User: The target is ribosome-associated translation inhibitor RaiA, from Pseudomonadota.

Target sequence: MKLPLQVSFHGIDRSEALENLIAKEVEGLHKFDADLISCRVAIESEGRHQNQGRECSVRVALNAPGHEFIMNTKNEDAHAAVRAAFDSLARQVKDNAAKRRGN

Starting minibinder: SRERIERDSRLFKRYYDRLDDAGEEIFDAAEEGDLERMAAAIREYERVVRLMRRLVRKNGPEFVARHGEGYELYKANFERQLRRLEYLRRRQ

In silico complex, binder last:
């Protein structure tokens, strides 16, 4: 069963391509750790209009039994921010899974 | 016509706001354990998905190229949330 996922956009136009990227990243994590419960992603522009160089921030909250993984990243390229967030989350999820098994 | 496609594309984008609101409500309700509130939010989410479907079916290949992947994503999200509600109800 696919992991419940909510993606929200604040102060930045919705991007279906970015939503698809996020969905693929979340599915990859869920295939690795089937105990994950849900994921919420918020994408926000820091400032609106005019400045093409302003940063996008990405916050990911990944719920697991008795545990929550949170990652915040920033980048002028929202895709880069998303990729960085999920790379870091993958590392955190793997480390947590190793601790549970190897205690 | 191009004018109709552009009008319907703007309408499709306005449906995003309702979809976001309903999606946030689904997650908020689920986190609070309020399954009636969750069910109501899922019904609103479905209502918006049906409106989006109407626009996709009404328009041709150009509209599908722009919005078809988004529509399929939101349809899949609705179906997932319905299964999630069913699961949570069994645990009560």
């Amino acid at each position: 069963m696919k992991l419940p996922l909510q993606v929200s956009f604040h102060g930045i136009d919705r991007s279906e391509a970015l939503e698809n990227l996020i969905a693929k990243e979340v599915e990859g994590l869920h295939k690795f750790d089937a105990d994950l419960i849900s994921c919420r992603v918020a994408i926000e522009s820091e400032g609106r209009h005019q400045n093409q160089g302003r940063e996008c921030s990405v916050r990911v909250a990944l719920n697991a039994p008795g545990h929550e993984f949170i990652m915040n990243t920033k980048n002028e390229d929202a895709h880069a921010a998303v990729r960085a967030a999920f790379d870091s989350l993958a590392r955190q999820v793997k480390d947590n899974a190793a601790k549970r098994r190897g205690n | 016509s191009r004018e109709r496609i552009e009008r319907d594309s703007r309408l499709f984008k306005r449906y995003y706001d309702r979809l976001d609101d309903a999606g946030e409500e689904i997650f908020d309700a689920a986190e609070e354990g309020d399954l009636e509130r969750m069910a109501a939010a899922i019904r609103e989410y479905e209502r918006v998905v049906r409106l989006m479907r109407r626009l996709v079916r009404k328009n041709g290949p150009e509209f599908v190229a722009r919005h078809g992947e988004g529509y399929e994503l939101y349809k899949a999200n609705f179906e997932r949330q319905l299964r999630r509600l069913e699961y949570l109800r069994r645990r009560q």

Advisor: All structures and effects on binding described here are computed predictions, not laboratory measurements.

User: What does E24H+H67N do in the first trial?

Advisor: The variant is predicted to bind worse than the start, which remains the working design. Binder E24, in helix 1, makes a hydrogen bond to target S8 and a salt bridge with target R40, while binder H67, in helix 3, only grazes target E16. The variant cannot be placed reliably, so its contacts are unknown. A mostly neutral histidine is probably a poorer partner for arginine than glutamate is, but either replacement could be responsible.

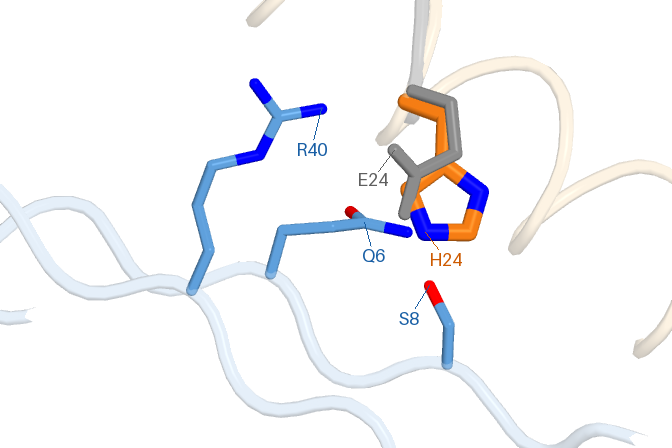
E24H is laid onto the earlier design's pose near target Q6, S8 and R40, with the old side chain gray, the new one orange and target residues blue. These views use one predicted model apiece and draw its polar contacts as dashes; some don't hold up in repeat predictions, and the text doesn't count them.

User: How about D20E+F27Y?

Advisor: Predicted affinity is lower, and neither replacement is kept. Both sit in helix 1, where D20 pairs with target R14 and F27 lies against target P4, L5, Q6, S38 and R40. One change lengthens an acid and the other adds a hydroxyl to a well-surrounded ring. With no dependable model of the new complex, this trial cannot separate their effects.

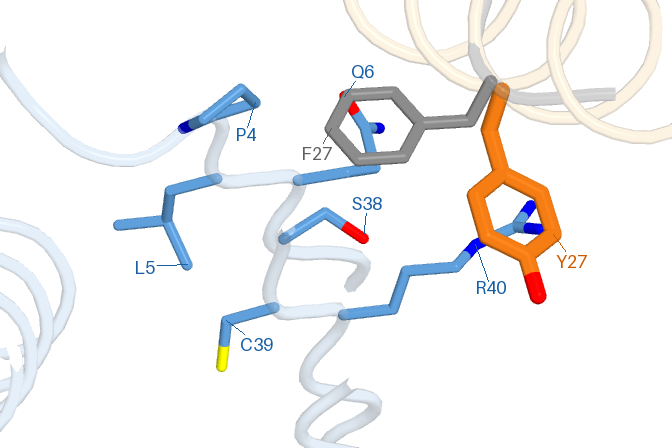
F27Y is overlaid on the earlier design's pose beside target P4, L5, Q6, S38, C39 and R40.

User: And F27Y alone?

Advisor: It is predicted to be harmful by itself, so F27 stays. The binding arrangement is again uncertain, but the only chemical difference is the hydroxyl. That suggests the patch around target P4, L5 and S38 has trouble accommodating a polar group at the tip of the ring.

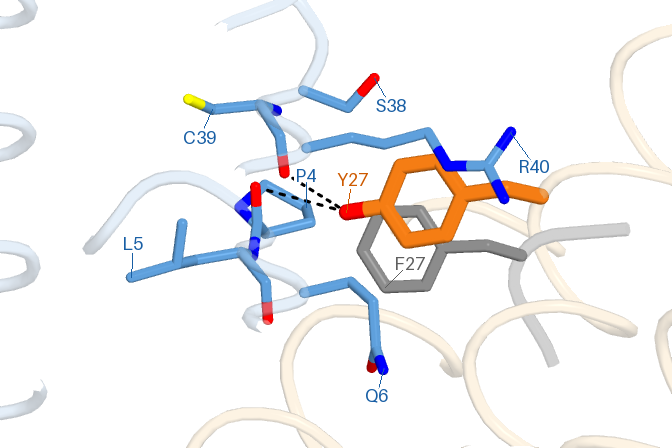
F27Y is shown with target P4, L5, Q6, S38, C39 and R40.

User: What happens with Y16L?

Advisor: This is expected to enhance affinity, and it enters the working design. In helix 1, Y16 rests against target R14 and hydrogen bonds to target E16. Leucine keeps the R14 contact without that bond, so a smaller nonpolar side chain seems sufficient here.

Elsewhere, binder F27 reaches target C39, binder R80 meets target P4, and binder N77 bonds to the backbone of target L5, while binder E24 loses its bond to target S8. The benefit may come from this wider resettling.

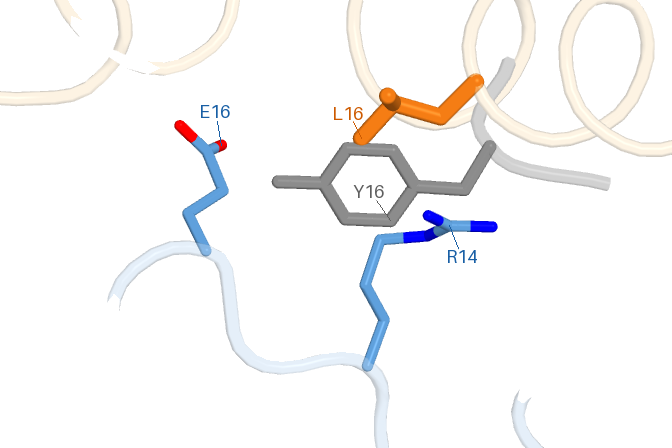
Y16L appears beside target R14 and E16.

User: What does E69H+N77M do?

Advisor: It is expected to give a weaker binder, so the working design keeps only Y16L. In helix 3, E69 hydrogen bonds to target N20, whereas H69 bonds to and leans on target E16. Binder N77 touches target M1 and bonds to the backbone of target L5, but M77 merely brushes L5. Methionine cannot reproduce the amide's hydrogen bonding, a plausible cost, although position 69 and several other contacts change too.

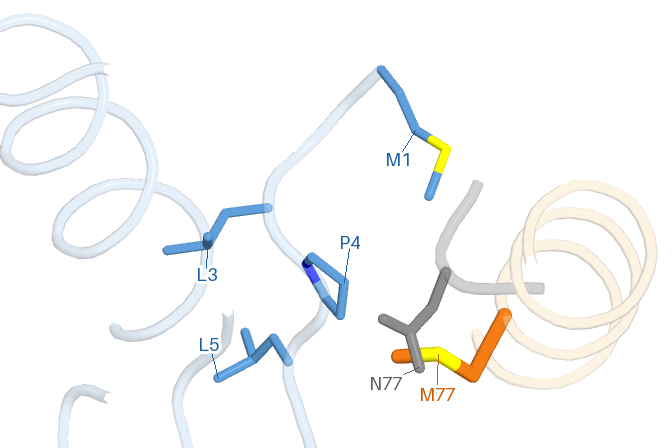
N77M is shown with target M1, L3, P4 and L5.

User: How does E24D+E31Q fare?

Advisor: Predicted affinity is far lower, and the pair is dropped. In the working design, both helix 1 glutamates form salt bridges with target R40, and E24 also contacts and hydrogen bonds to target Q6. Shortening one acid and neutralizing the other could loosen the hold on R40, though the variant has no trustworthy placement to confirm it.

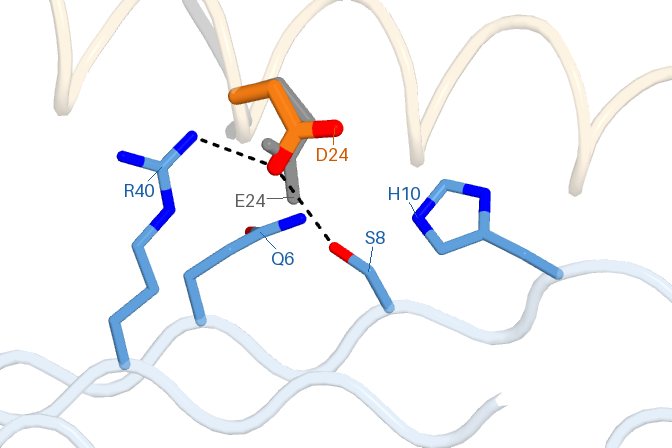
E24D is drawn with target Q6, S8, H10 and R40.

User: What about R80A+R84L?

Advisor: This variant is predicted to bind far better and becomes the working design, with Y16L retained. In helix 3, R80 stretches along target M1, K2, L3 and P4 and bonds to the M1 backbone. A80 touches just L3 and P4, and binder R83 takes over the backbone bond. Binder L84 sits against target P4, as R84 does.

Nonpolar side chains probably suit the target's leucine and proline, and removing positive charge near target K2 may help as well. Neither replacement can be credited alone.

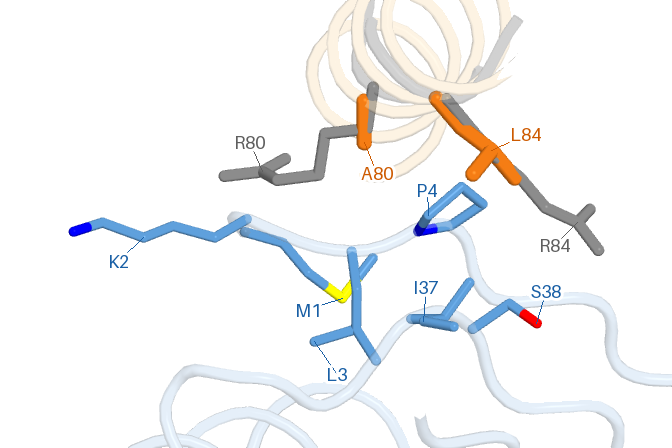
R80A+R84L is shown with target M1, K2, L3, P4, I37 and S38.

User: What comes of G23P+E24A?

Advisor: It is expected to reduce affinity sharply and is not carried forward. Binder G23 lies at the edge of contact with target Q6, while E24 engages target Q6 and R40. No reliable complex emerges for the variant. Proline may distort helix 1, and alanine can form neither the salt bridge nor a side-chain hydrogen bond, so both are suspects.

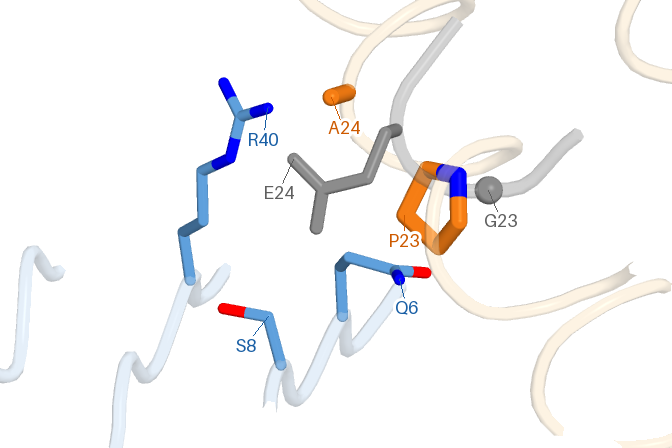
G23P+E24A is laid onto the earlier design's pose near target Q6, S8 and R40.

User: And E24D by itself?

Advisor: That is predicted to be harmless, with no clear gain, so E24 stays. Aspartate keeps the hydrogen bond to target Q6 and the salt bridge with target R40, giving up only the packing against Q6. A shorter acid therefore seems adequate. This casts suspicion on E31Q in the earlier pair, but the working design has changed since then, so the comparison is imperfect.

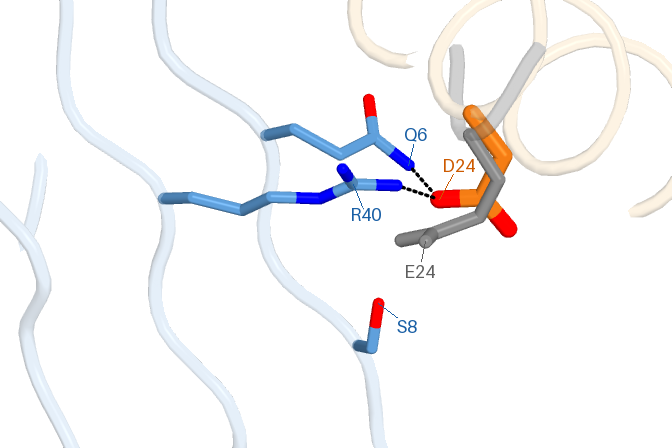
E24D appears with target Q6, S8 and R40.

User: What is the result of L16Q+D28P?

Advisor: The variant is expected to be a much weaker binder and is set aside. Binder Q16 keeps leucine's contact with target R14 and adds a hydrogen bond to target E16. Binder P28, however, hardly reaches target R40, with which D28 forms a salt bridge, and binder E24 loses its hold on target Q6 and R40. Proline may both remove a useful charge and disturb helix 1, though its effect is not isolated.

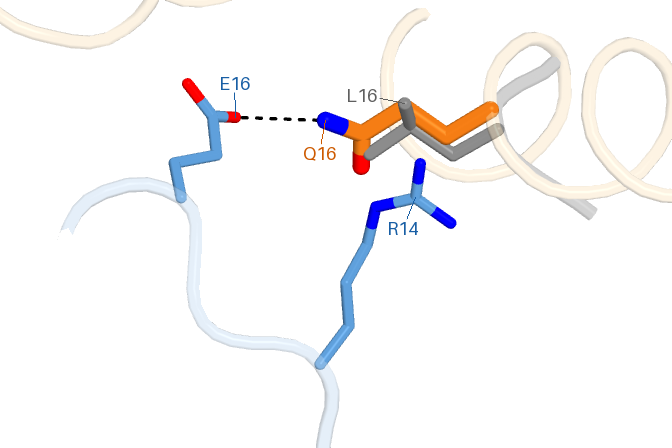
L16Q is shown beside target R14 and E16.

User: How about F27Y+D28S?

Advisor: It is predicted to be very harmful, leaving the working design unchanged. Binder Y27 bonds to the backbone of target P4 and still touches Q6 and R40, but loses phenylalanine's packing against P4, L5, S38 and C39. Binder S28 has no lasting contact in place of the R40 salt bridge, and E24 again lets go of target Q6 and R40. The new hydrogen bond apparently cannot repay those losses.

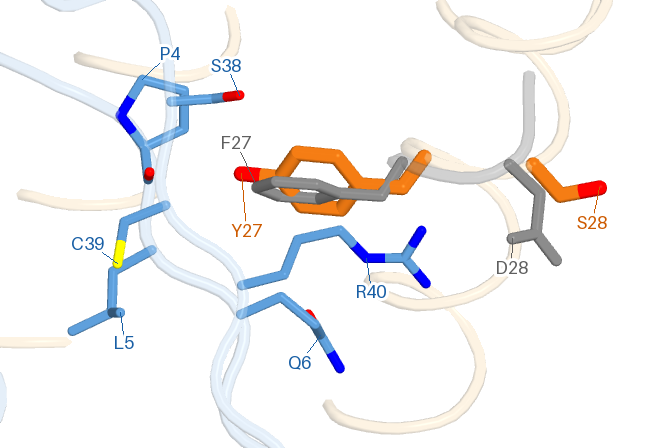
F27Y+D28S is drawn with target P4, L5, Q6, S38, C39 and R40.

User: What does G23I+R83K do?

Advisor: Predicted affinity is much lower, so both replacements are discarded. The variant's position on the target is unresolved. Isoleucine may crowd target Q6, which binder G23 only skims, and lysine may fail to keep the bond from binder R83 to the backbone of target M1. Both explanations are tentative.

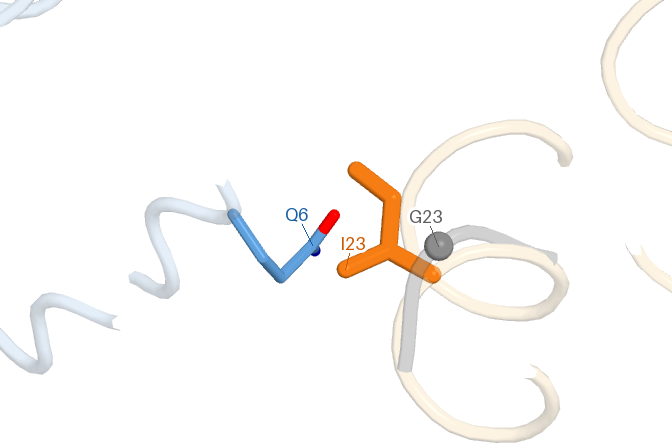
G23I is overlaid on the earlier design's pose next to target Q6.

User: And D20S+Q81I?

Advisor: This pair is predicted to be helpful and joins Y16L+R80A+R84L in the working design. Binder D20 forms a salt bridge with target R14 but also lies near the like charge of target E19. Serine keeps the backbone hydrogen bond to target Q6 without that repulsion, and binder D17 now pairs with R14. In helix 3, I81 has less contact with target P4 than Q81 does.

Binder L16 and E24 gain contacts, while F27, A80 and R83 lose some. Relief of repulsion is a reasonable explanation, but the contribution of each replacement is unknown.

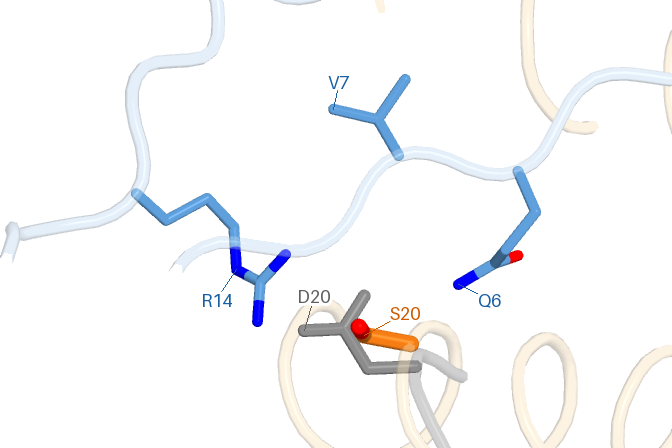
D20S is shown with target Q6, V7 and R14.

User: What happens with N77H+Y87F?

Advisor: The design is predicted to bind far worse, so N77 and Y87 remain. Binder H77 still touches target L5 but loses the bond to its backbone and the contact with target M1. Farther along helix 3, F87 meets target I37 as tyrosine does. Both trials that replace N77 lose the backbone bond, which suggests it matters, although each includes another replacement.

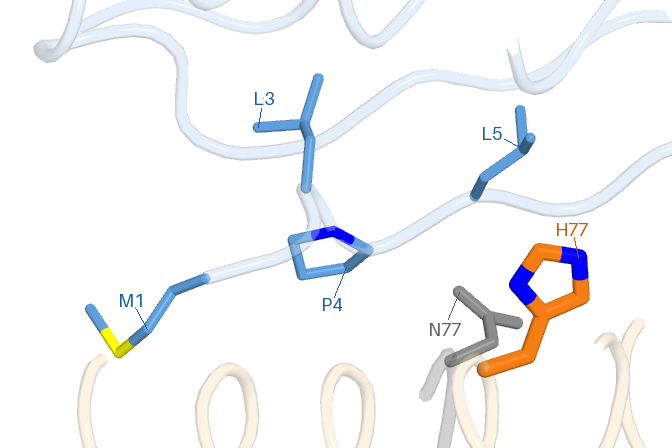
N77H appears with target M1, L3, P4 and L5.

User: What about Y74H?

Advisor: Predicted affinity is about the same, and the working design keeps Y74. This helix 3 tyrosine hydrogen bonds to target E19, which the shorter histidine scarcely reaches. That bond seems to contribute little, perhaps because water can satisfy the glutamate instead.

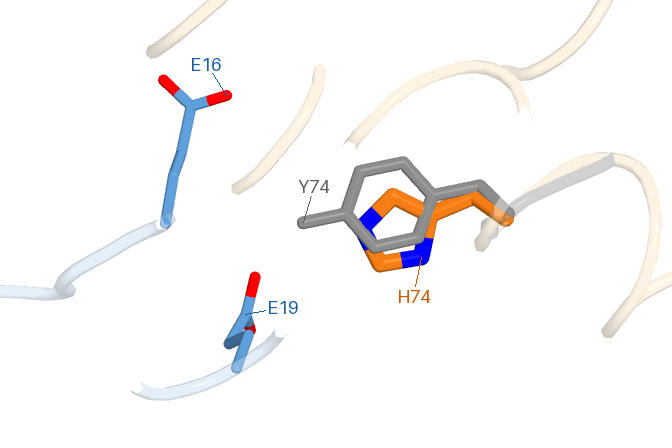
Y74H is drawn beside target E16 and E19.

User: How does L84I fare?

Advisor: It is expected to reduce affinity, so L84 stays. Both side chains rest on target P4, and the variant loses a backbone hydrogen bond between binder E24 and target R40. The local contacts do not explain the result. Isoleucine branches closer to the backbone and may fit the helix less well.

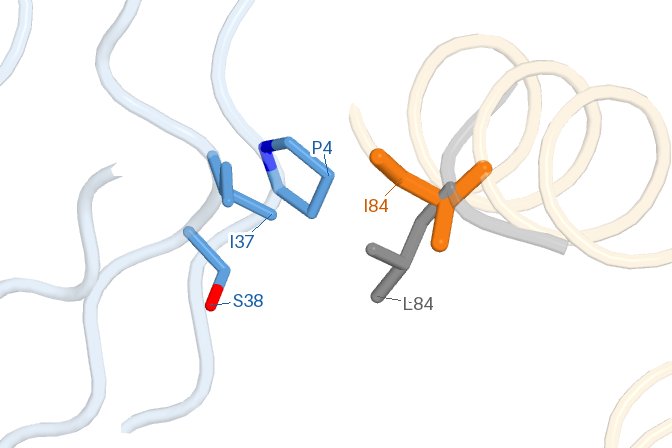
L84I is shown with target P4, I37 and S38.

User: And E24I+A80I?

Advisor: This is expected to be a weaker binder and is not adopted. Binder I24 makes only glancing contact with target Q6, S8 and R40, losing glutamate's hydrogen bonds and salt bridge, and binder S20 loses its backbone bond to Q6. Binder I80 spreads across target M1, K2, L3 and P4, where alanine touches only P4. That extra contact may be unhelpful in itself or simply outweighed by the missing acid.

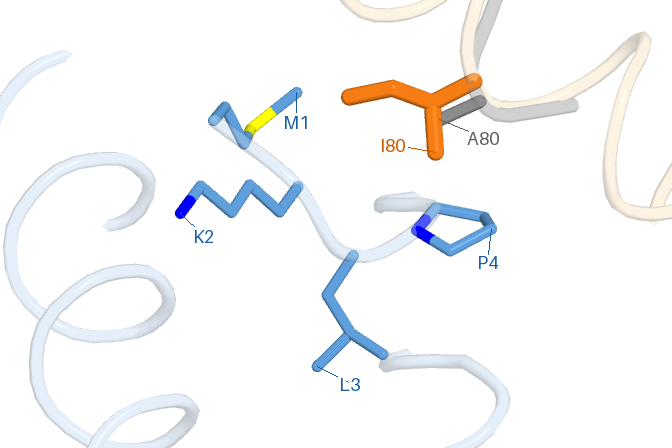
A80I appears with target M1, K2, L3 and P4.

User: Which design is best overall, and what does this target want from a binder?

Advisor: The best carries Y16L+D20S+R80A+Q81I+R84L. It is predicted to bind far better than the start, and its interface is modelled with confidence.

Final sequence: SRERIERDSRLFKRYLDRLSDAGEEIFDAAEEGDLERMAAAIREYERVVRLMRRLVRKNGPEFVARHGEGYELYKANFEAILRLLEYLRRRQ

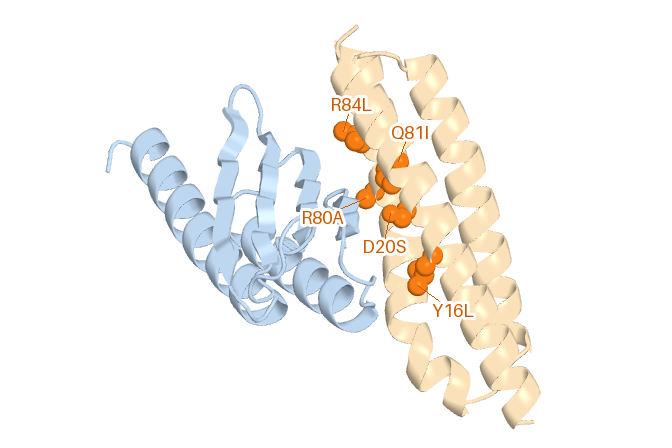
The whole final complex shows the target in pale blue and the binder in pale orange, with side chains that differ from the start as orange spheres.

The predictions favor acids at binder positions 24, 28 and 31 around target R40, with either glutamate or aspartate at 24, and phenylalanine at 27 against target P4, L5 and Q6. Near target R14, they favor leucine at 16 and, alongside I81, a neutral serine at 20, with D17 supplying the salt bridge. On helix 3, they favor asparagine at 77 for the backbone of target L5, and alanine at 80 together with leucine at 84 for target P4. Position 74 accepts tyrosine or histidine.

They disfavor tyrosine at 27 and isoleucine at 84. On the less direct evidence of paired replacements, they also argue against prolines within helix 1, bulk at 23, removing the acids that face target R40, and keeping arginines at both 80 and 84.